The target is a DUF1653 domain-containing protein from Betaproteobacteria.

Here is its sequence: MLTAPARRFRHYKGGLYELVCEATLEADLSTMIVYRAADGSVWCRPAAVFFELIEVDGVKVQRFTPLD

And here is our starting nanobody, numbered sequentially along the chain: EVQLVESGGGLVQPGGSLRLSCAASGFSMNRYIISWVRQAPGKGLEWIGRILGGVLIKYNPSLKSLVTISRDNSKNTLYLQMNSLRAEDTATYYCARAPPSAPGGAVENGSGFDYWGQGTTVTVSS

Folding the sequences together gives this model.
Amino acid sequence: MLTAPARRFRHYKGGLYELVCEATLEADLSTMIVYRAADGSVWCRPAAVFFELIEVDGVKVQRFTPLD
Amino acid sequence: EVQLVESGGGLVQPGGSLRLSCAASGFSMNRYIISWVRQAPGKGLEWIGRILGGVLIKYNPSLKSLVTISRDNSKNTLYLQMNSLRAEDTATYYCARAPPSAPGGAVENGSGFDYWGQGTTVTVSS
Repeated sequence: MLTAPARRFRHYKGGLYELVCEATLEADLSTMIVYRAADGSVWCRPAAVFFELIEVDGVKVQRFTPLD
Repeated sequence: EVQLVESGGGLVQPGGSLRLSCAASGFSMNRYIISWVRQAPGKGLEWIGRILGGVLIKYNPSLKSLVTISRDNSKNTLYLQMNSLRAEDTATYYCARAPPSAPGGAVENGSGFDYWGQGTTVTVSS
């Protein structure tokens, strides 16, 4: 079975991450972003946090910047 | 000032195609949920699909084969391509914004939105 290329993001601290999926948290029906680190570990984070802007040296940047 | 402006509606023949635009201003799509929602005359709201964080697209499963959501990264604009249009697709089509903390189920049921466009009307008729 062919799969689409994984969507990738760069974390503001420099790490490269790959989207695994969106998930629904059963407890409150919120959207979670599930992603894979370079070491192969899998993580999840609320969409609100994943897509937020953070301040680095006085500049607002995306916590996870989409690649391409 | 936050604004969403839909355009591209009009009269189209059954089987035809149409592309709608949602021009956003006063905010970046990168931080929000933007949905396409429609309302047929005398009916409730029907969620079509959304883009999350400017990049992640999800569709109403019932409409997935008929629509494509896309974005022009250089313009803060979301598009809805509709194909093989039928009379039941006659509706006012809206784009609407929700914070990314909005529960997915609320957005998919037509709630959780903090700003709406004025809508653009699509009429599918012989």

Every structure and binding effect that follows is computed, not measured.

## Step 1: Arg31

We begin in the binder's CDR1 loop, changing arginine 31 to glutamine. The arginine rests against the target's Leu53.

The substitution is predicted to be helpful, and we keep it. Glutamine still touches Leu53, and next door the binder's Asn30 now meets target Gln62. A shorter, uncharged side chain may let this loop settle closer.

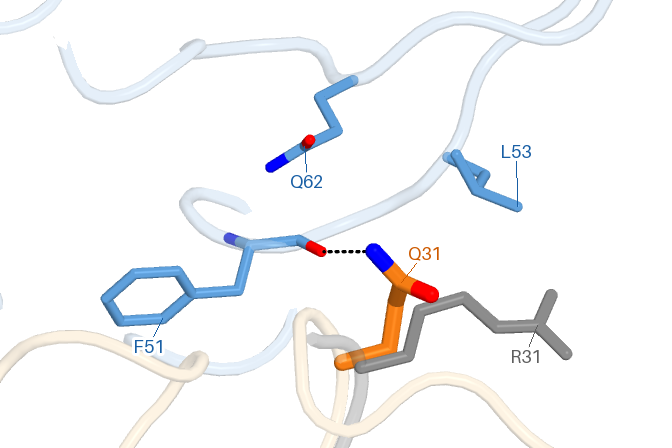
Binder arginine 31 (gray) to glutamine (orange), with target Phe51, Leu53 and Gln62 in blue. Only one of the repeated predictions is pictured each time, with dashes for its possible hydrogen bonds; the discussion ignores those that don't recur across predictions.

## Step 2: Gln31

Now take glutamine 31 to asparagine, shortening the side chain that lies on target Leu53 by one carbon.

Computed binding goes down, so glutamine stays. Yet asparagine keeps Leu53 and adds a hydrogen bond to the backbone of target Phe51. The contacts don't explain the loss, and they remind us that an added hydrogen bond need not improve a design.

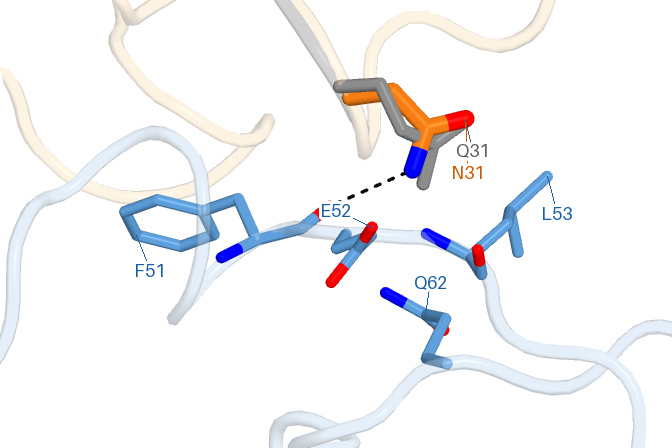
Glutamine 31 to asparagine, with target Phe51, Glu52, Leu53 and Gln62.

## Step 3: Pro103

Over in CDR3, we change proline 103 to leucine. The proline ring leans on the target's Leu29.

This variant scores far below the best design so far, and we set it aside. It cannot be placed reliably on the target, so we have no new contacts to read. Perhaps leucine is too bulky for this part of the loop.

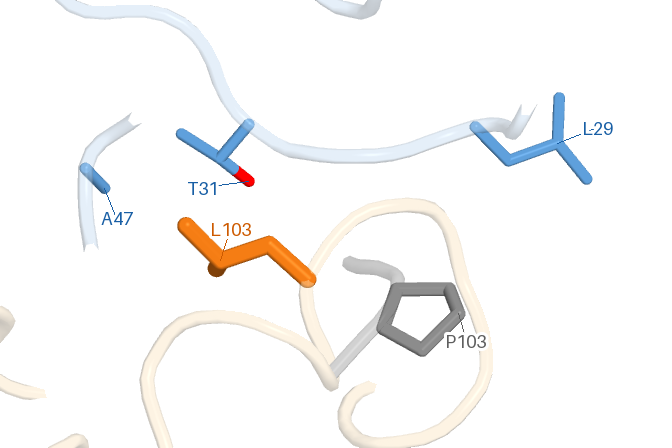
Proline 103 to leucine, laid onto the earlier design's pose, with target Leu29, Thr31 and Ala47.

## Step 4: Leu52

Next comes CDR2, and leucine 52 to isoleucine. This leucine sits against the target's Ala47 and Phe51, both helical residues.

The predicted effect is strongly negative, and we keep leucine. Isoleucine holds on to Phe51 but trades Ala47 for target Thr31. Elsewhere, binder Gly104 gains a backbone hydrogen bond with target Leu29, while binder Asn30 loses target Gln62. These side chains are isomers, so shape is the likely issue: branching next to the backbone may shift how the binder sits.

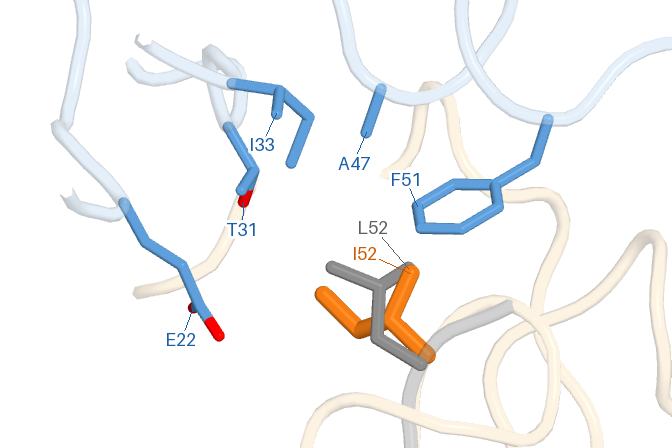
Leucine 52 to isoleucine, with target Thr31, Ala47 and Phe51 among the residues shown.

## Step 5: Gln31

Back in CDR1, where the binder touches target Leu53, we try glutamine 31 to methionine.

The result is expected to be a weaker binder, so we stay with glutamine. Methionine touches Leu53 too, leaving no clear explanation in the contacts. Taken with arginine and asparagine, it suggests a preference for a neutral, polar side chain of glutamine's length.

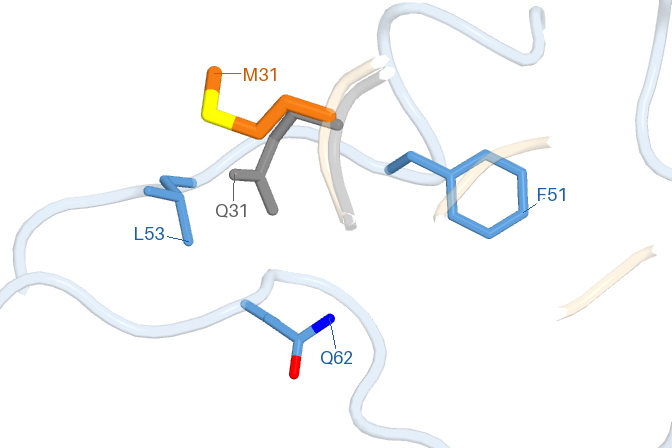
Glutamine 31 to methionine, beside target Phe51, Leu53 and Gln62.

## Step 6: Leu56

Consider leucine 56 to histidine, in CDR2. In the best design so far, this leucine lies against the target's Leu19, Glu22 and Phe51.

Computed binding goes down sharply, and leucine stays. No dependable bound arrangement emerges for the variant. One possibility is that a flat, polar ring cannot reproduce leucine's hydrophobic fit against Phe51.

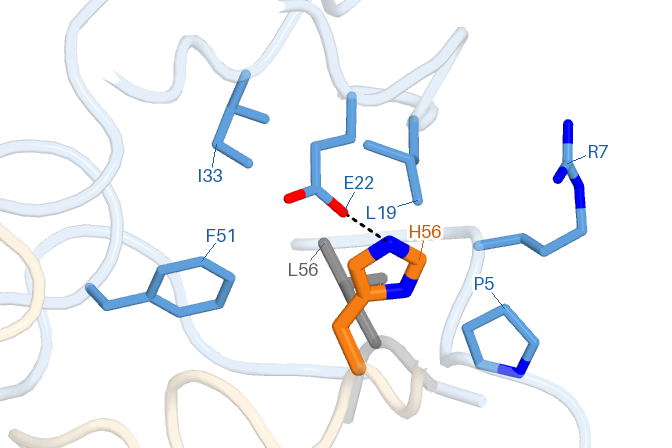
Leucine 56 to histidine, with target residues including Leu19, Glu22 and Phe51.

## Step 7: Leu56

What about leucine 56 to glycine? That removes the side chain that reaches target Leu19, Glu22 and Phe51.

This is predicted to be very harmful, and we drop it. Again, the binder's placement is too uncertain to interpret. Glycine offers nothing in place of leucine's contacts, and it may also loosen the loop.

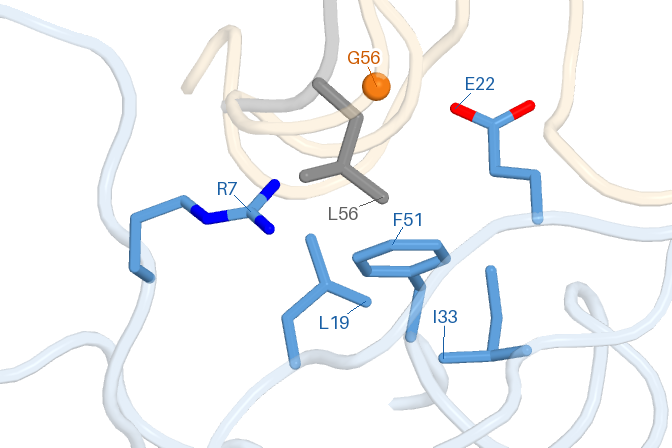
Leucine 56 to glycine, with target Arg7, Leu19, Glu22, Ile33 and Phe51.

## Step 8: Pro100

We return to CDR3 for proline 100 to leucine. The proline touches Ala47 and Ala48 on the target's helical surface.

The predicted effect is positive, and this becomes the best design so far. Leucine keeps both alanines and also reaches target Phe51. Meanwhile, binder Leu52 moves from target Ala47 to Thr31, and binder Asn30 loses target Gln62. Covering more of this hydrophobic patch probably outweighs what is given up.

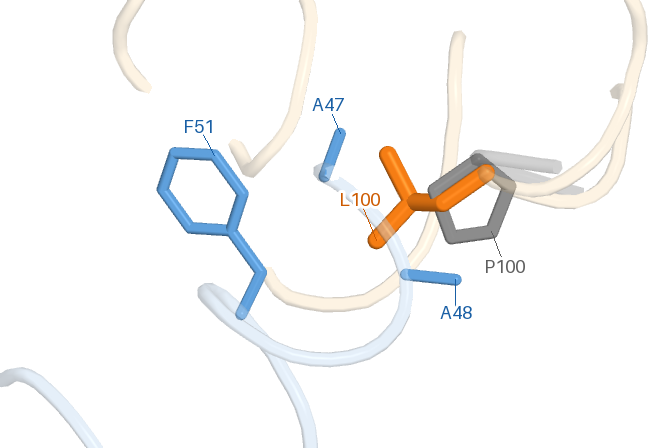
Proline 100 to leucine, with target Ala47, Ala48 and Phe51.

## Step 9: Leu100

From there, we take leucine 100 to tryptophan, putting an aromatic side chain where leucine meets target Ala47, Ala48 and Phe51.

Tryptophan scores far below leucine, which we retain. It touches the very same residues, so the contacts alone don't tell us why. Its broad, rigid rings may fit poorly in a space that suits leucine.

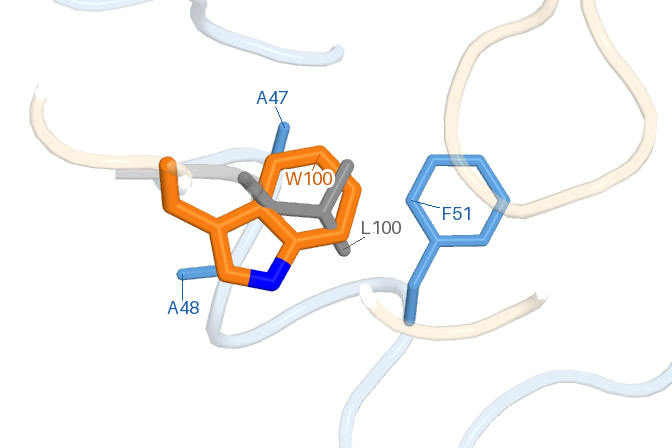
Leucine 100 to tryptophan, beside target Ala47, Ala48 and Phe51.

## Step 10: Leu56

Now we change leucine 56 to arginine. At this point, the leucine's partners on the target are Glu22 and Phe51.

The variant is expected to be a much weaker binder, and we leave it behind. Arginine does form a salt bridge with Glu22, and it touches target Leu19. But it gives up Phe51, and the binder's Val55 loses target Phe9 and Pro66. The charge pair apparently cannot pay for that lost hydrophobic contact.

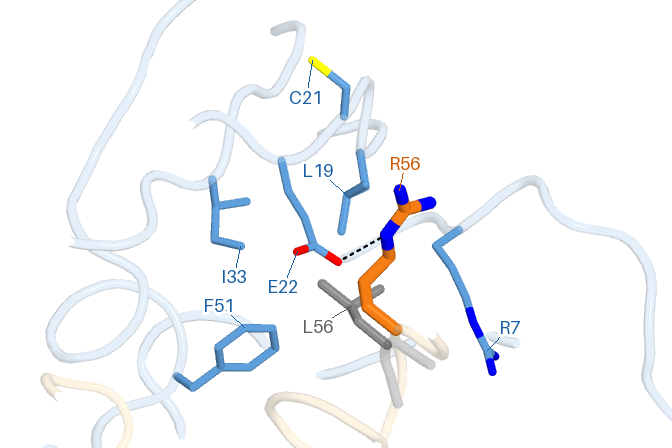
Leucine 56 to arginine, with target residues including Leu19, Glu22 and Phe51.

## Step 11: Gly53

Still in CDR2, we try glycine 53 to leucine. The glycine only grazes the target's Phe51.

The predicted effect is large and negative, so glycine remains. We get no trustworthy picture of this complex. There may be no room for leucine, or the loop may need a backbone shape that glycine adopts more easily.

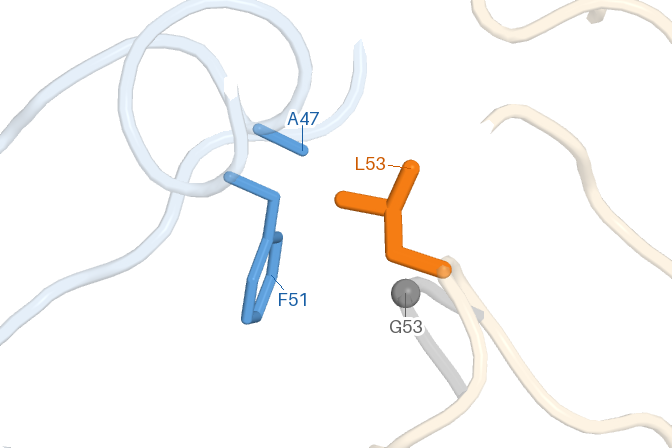
Glycine 53 to leucine, with target Ala47 and Phe51.

## Step 12: Leu52

One residue back, the substitution is leucine 52 to histidine. The leucine currently contacts target Thr31 and Phe51.

Computed binding goes a long way down, and we keep leucine. The prediction cannot settle on how this variant would sit. Together with isoleucine, it suggests that the site depends on both leucine's shape and its nonpolar character.

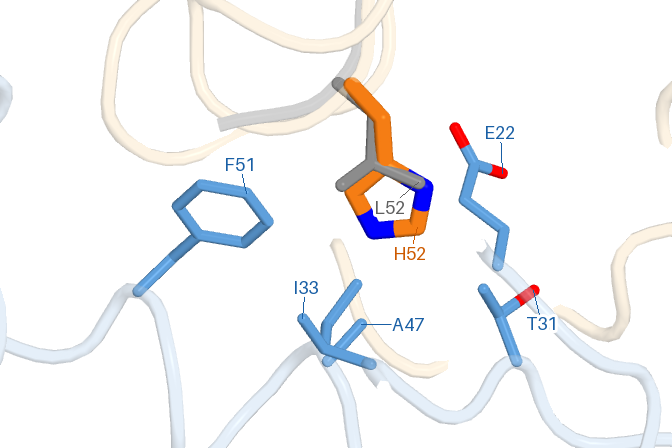
Leucine 52 to histidine, with target Glu22, Thr31, Ile33, Ala47 and Phe51.

## Step 13: Pro103

In CDR3, we take proline 103 to glycine, removing the ring that rests on target Leu29.

This is predicted to be harmless, but with no real gain, so proline stays. Glycine makes only a glancing contact with Leu29, while binder Asn30 regains target Gln62. The ring seems dispensable, which fits the idea that leucine's trouble here is bulk.

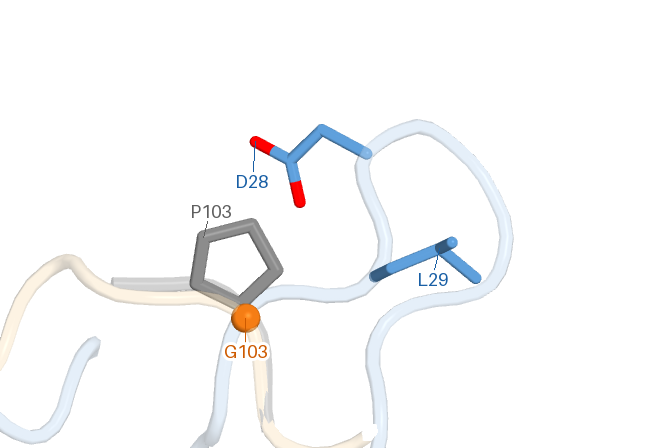
Proline 103 to glycine, beside target Asp28 and Leu29.

## Step 14: Leu56

Our next substitution is leucine 56 to tyrosine, at the binder's contact with target Glu22 and Phe51.

It scores far below the best design so far and is not carried forward. Tyrosine lies along target Leu19, Cys21 and Glu22 but misses Phe51, and binder Val55 loses target Pro66. As with arginine, a larger side chain seems to point elsewhere and disturb its neighbor.

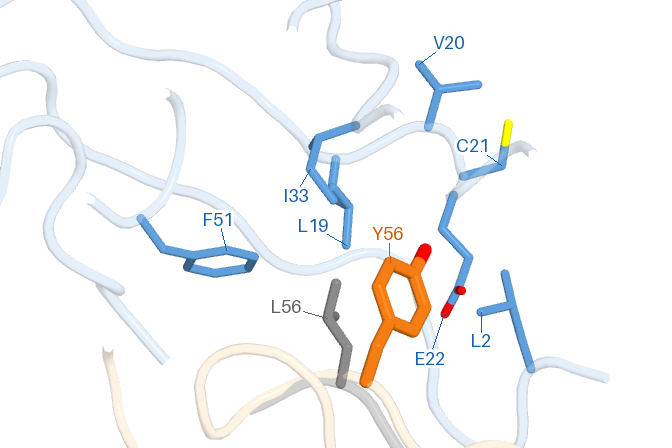
Leucine 56 to tyrosine, with target residues including Leu19, Cys21, Glu22 and Phe51.

## Step 15: Leu56

Suppose we change leucine 56 to serine, placing a small hydroxyl-bearing side chain where leucine touches target Glu22 and Phe51.

Serine is predicted to be harmful, though less severely than the other replacements here, and leucine stays. It hydrogen-bonds to Glu22 and no longer touches Phe51. That bond may be partial compensation, which glycine cannot offer, and it comes without the bulk of arginine or tyrosine.

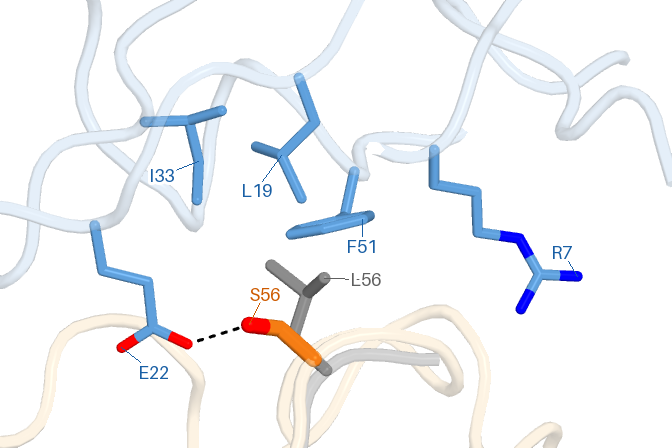
Leucine 56 to serine, with target Arg7, Leu19, Glu22, Ile33 and Phe51.

## Step 16: Gly104

We move to CDR3 for glycine 104 to valine. The glycine just brushes the target's Leu29 and Thr31.

Computed binding goes up, and we keep the substitution. The backbone of Val104 forms a hydrogen bond with the backbone of Leu29, while binder Pro103 gives up its contact with that residue. Since the bond does not involve the side chain, valine may help by restricting the loop to a suitable shape.

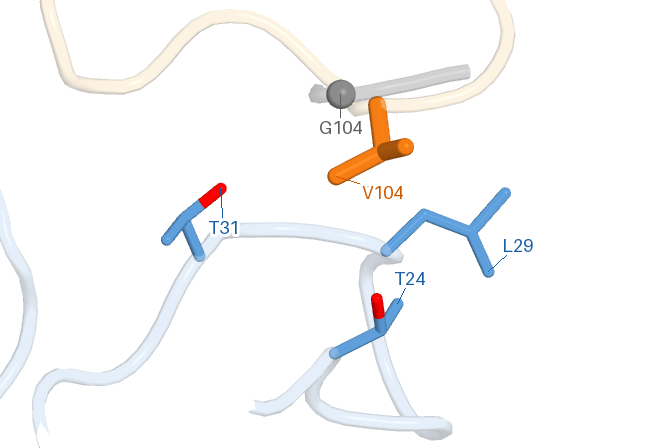
Glycine 104 to valine, with target Thr24, Leu29 and Thr31.

## What the predictions favor

The best design overall combines arginine 31 to glutamine, proline 100 to leucine and glycine 104 to valine. It is expected to be a much stronger binder than the start, and its interface is modelled with confidence.

Here is its sequence: EVQLVESGGGLVQPGGSLRLSCAASGFSMNQYIISWVRQAPGKGLEWIGRILGGVLIKYNPSLKSLVTISRDNSKNTLYLQMNSLRAEDTATYYCARAPLSAPVGAVENGSGFDYWGQGTTVTVSS

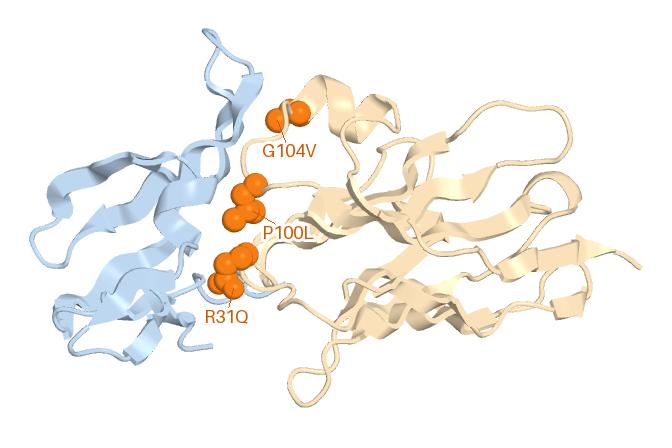
The whole final complex, with the target in pale blue, the binder in pale orange and the side chains that differ from the start as orange spheres.

So what does this target want? The predictions favor a close hydrophobic fit around its Phe51, supplied by the binder's Leu52, Val55, Leu56 and Leu100. Leu100 also covers target Ala47 and Ala48, and Val55 reaches target Arg7, Phe9 and Pro66. Nearby, binder Arg50 forms a salt bridge with target Glu22. We never vary Arg50 or Val55, so their roles rest on the modelled contacts alone.

Around that core, the predictions favor glutamine at binder position 31. In the final model it touches target Leu53 and hydrogen-bonds to the Phe51 backbone, while binder Asn30 hydrogen-bonds to target Gln62. In CDR3 they favor a compact residue at 103, either proline or glycine, and valine over glycine at 104, where the backbone pairs with target Leu29.

They argue against bulk at binder positions 53 and 103, tryptophan at 100, and isoleucine or histidine at 52. And at 56, leucine outranks every alternative tried: neither a salt bridge nor a hydrogen bond to target Glu22 is predicted to make up for losing its fit against Phe51.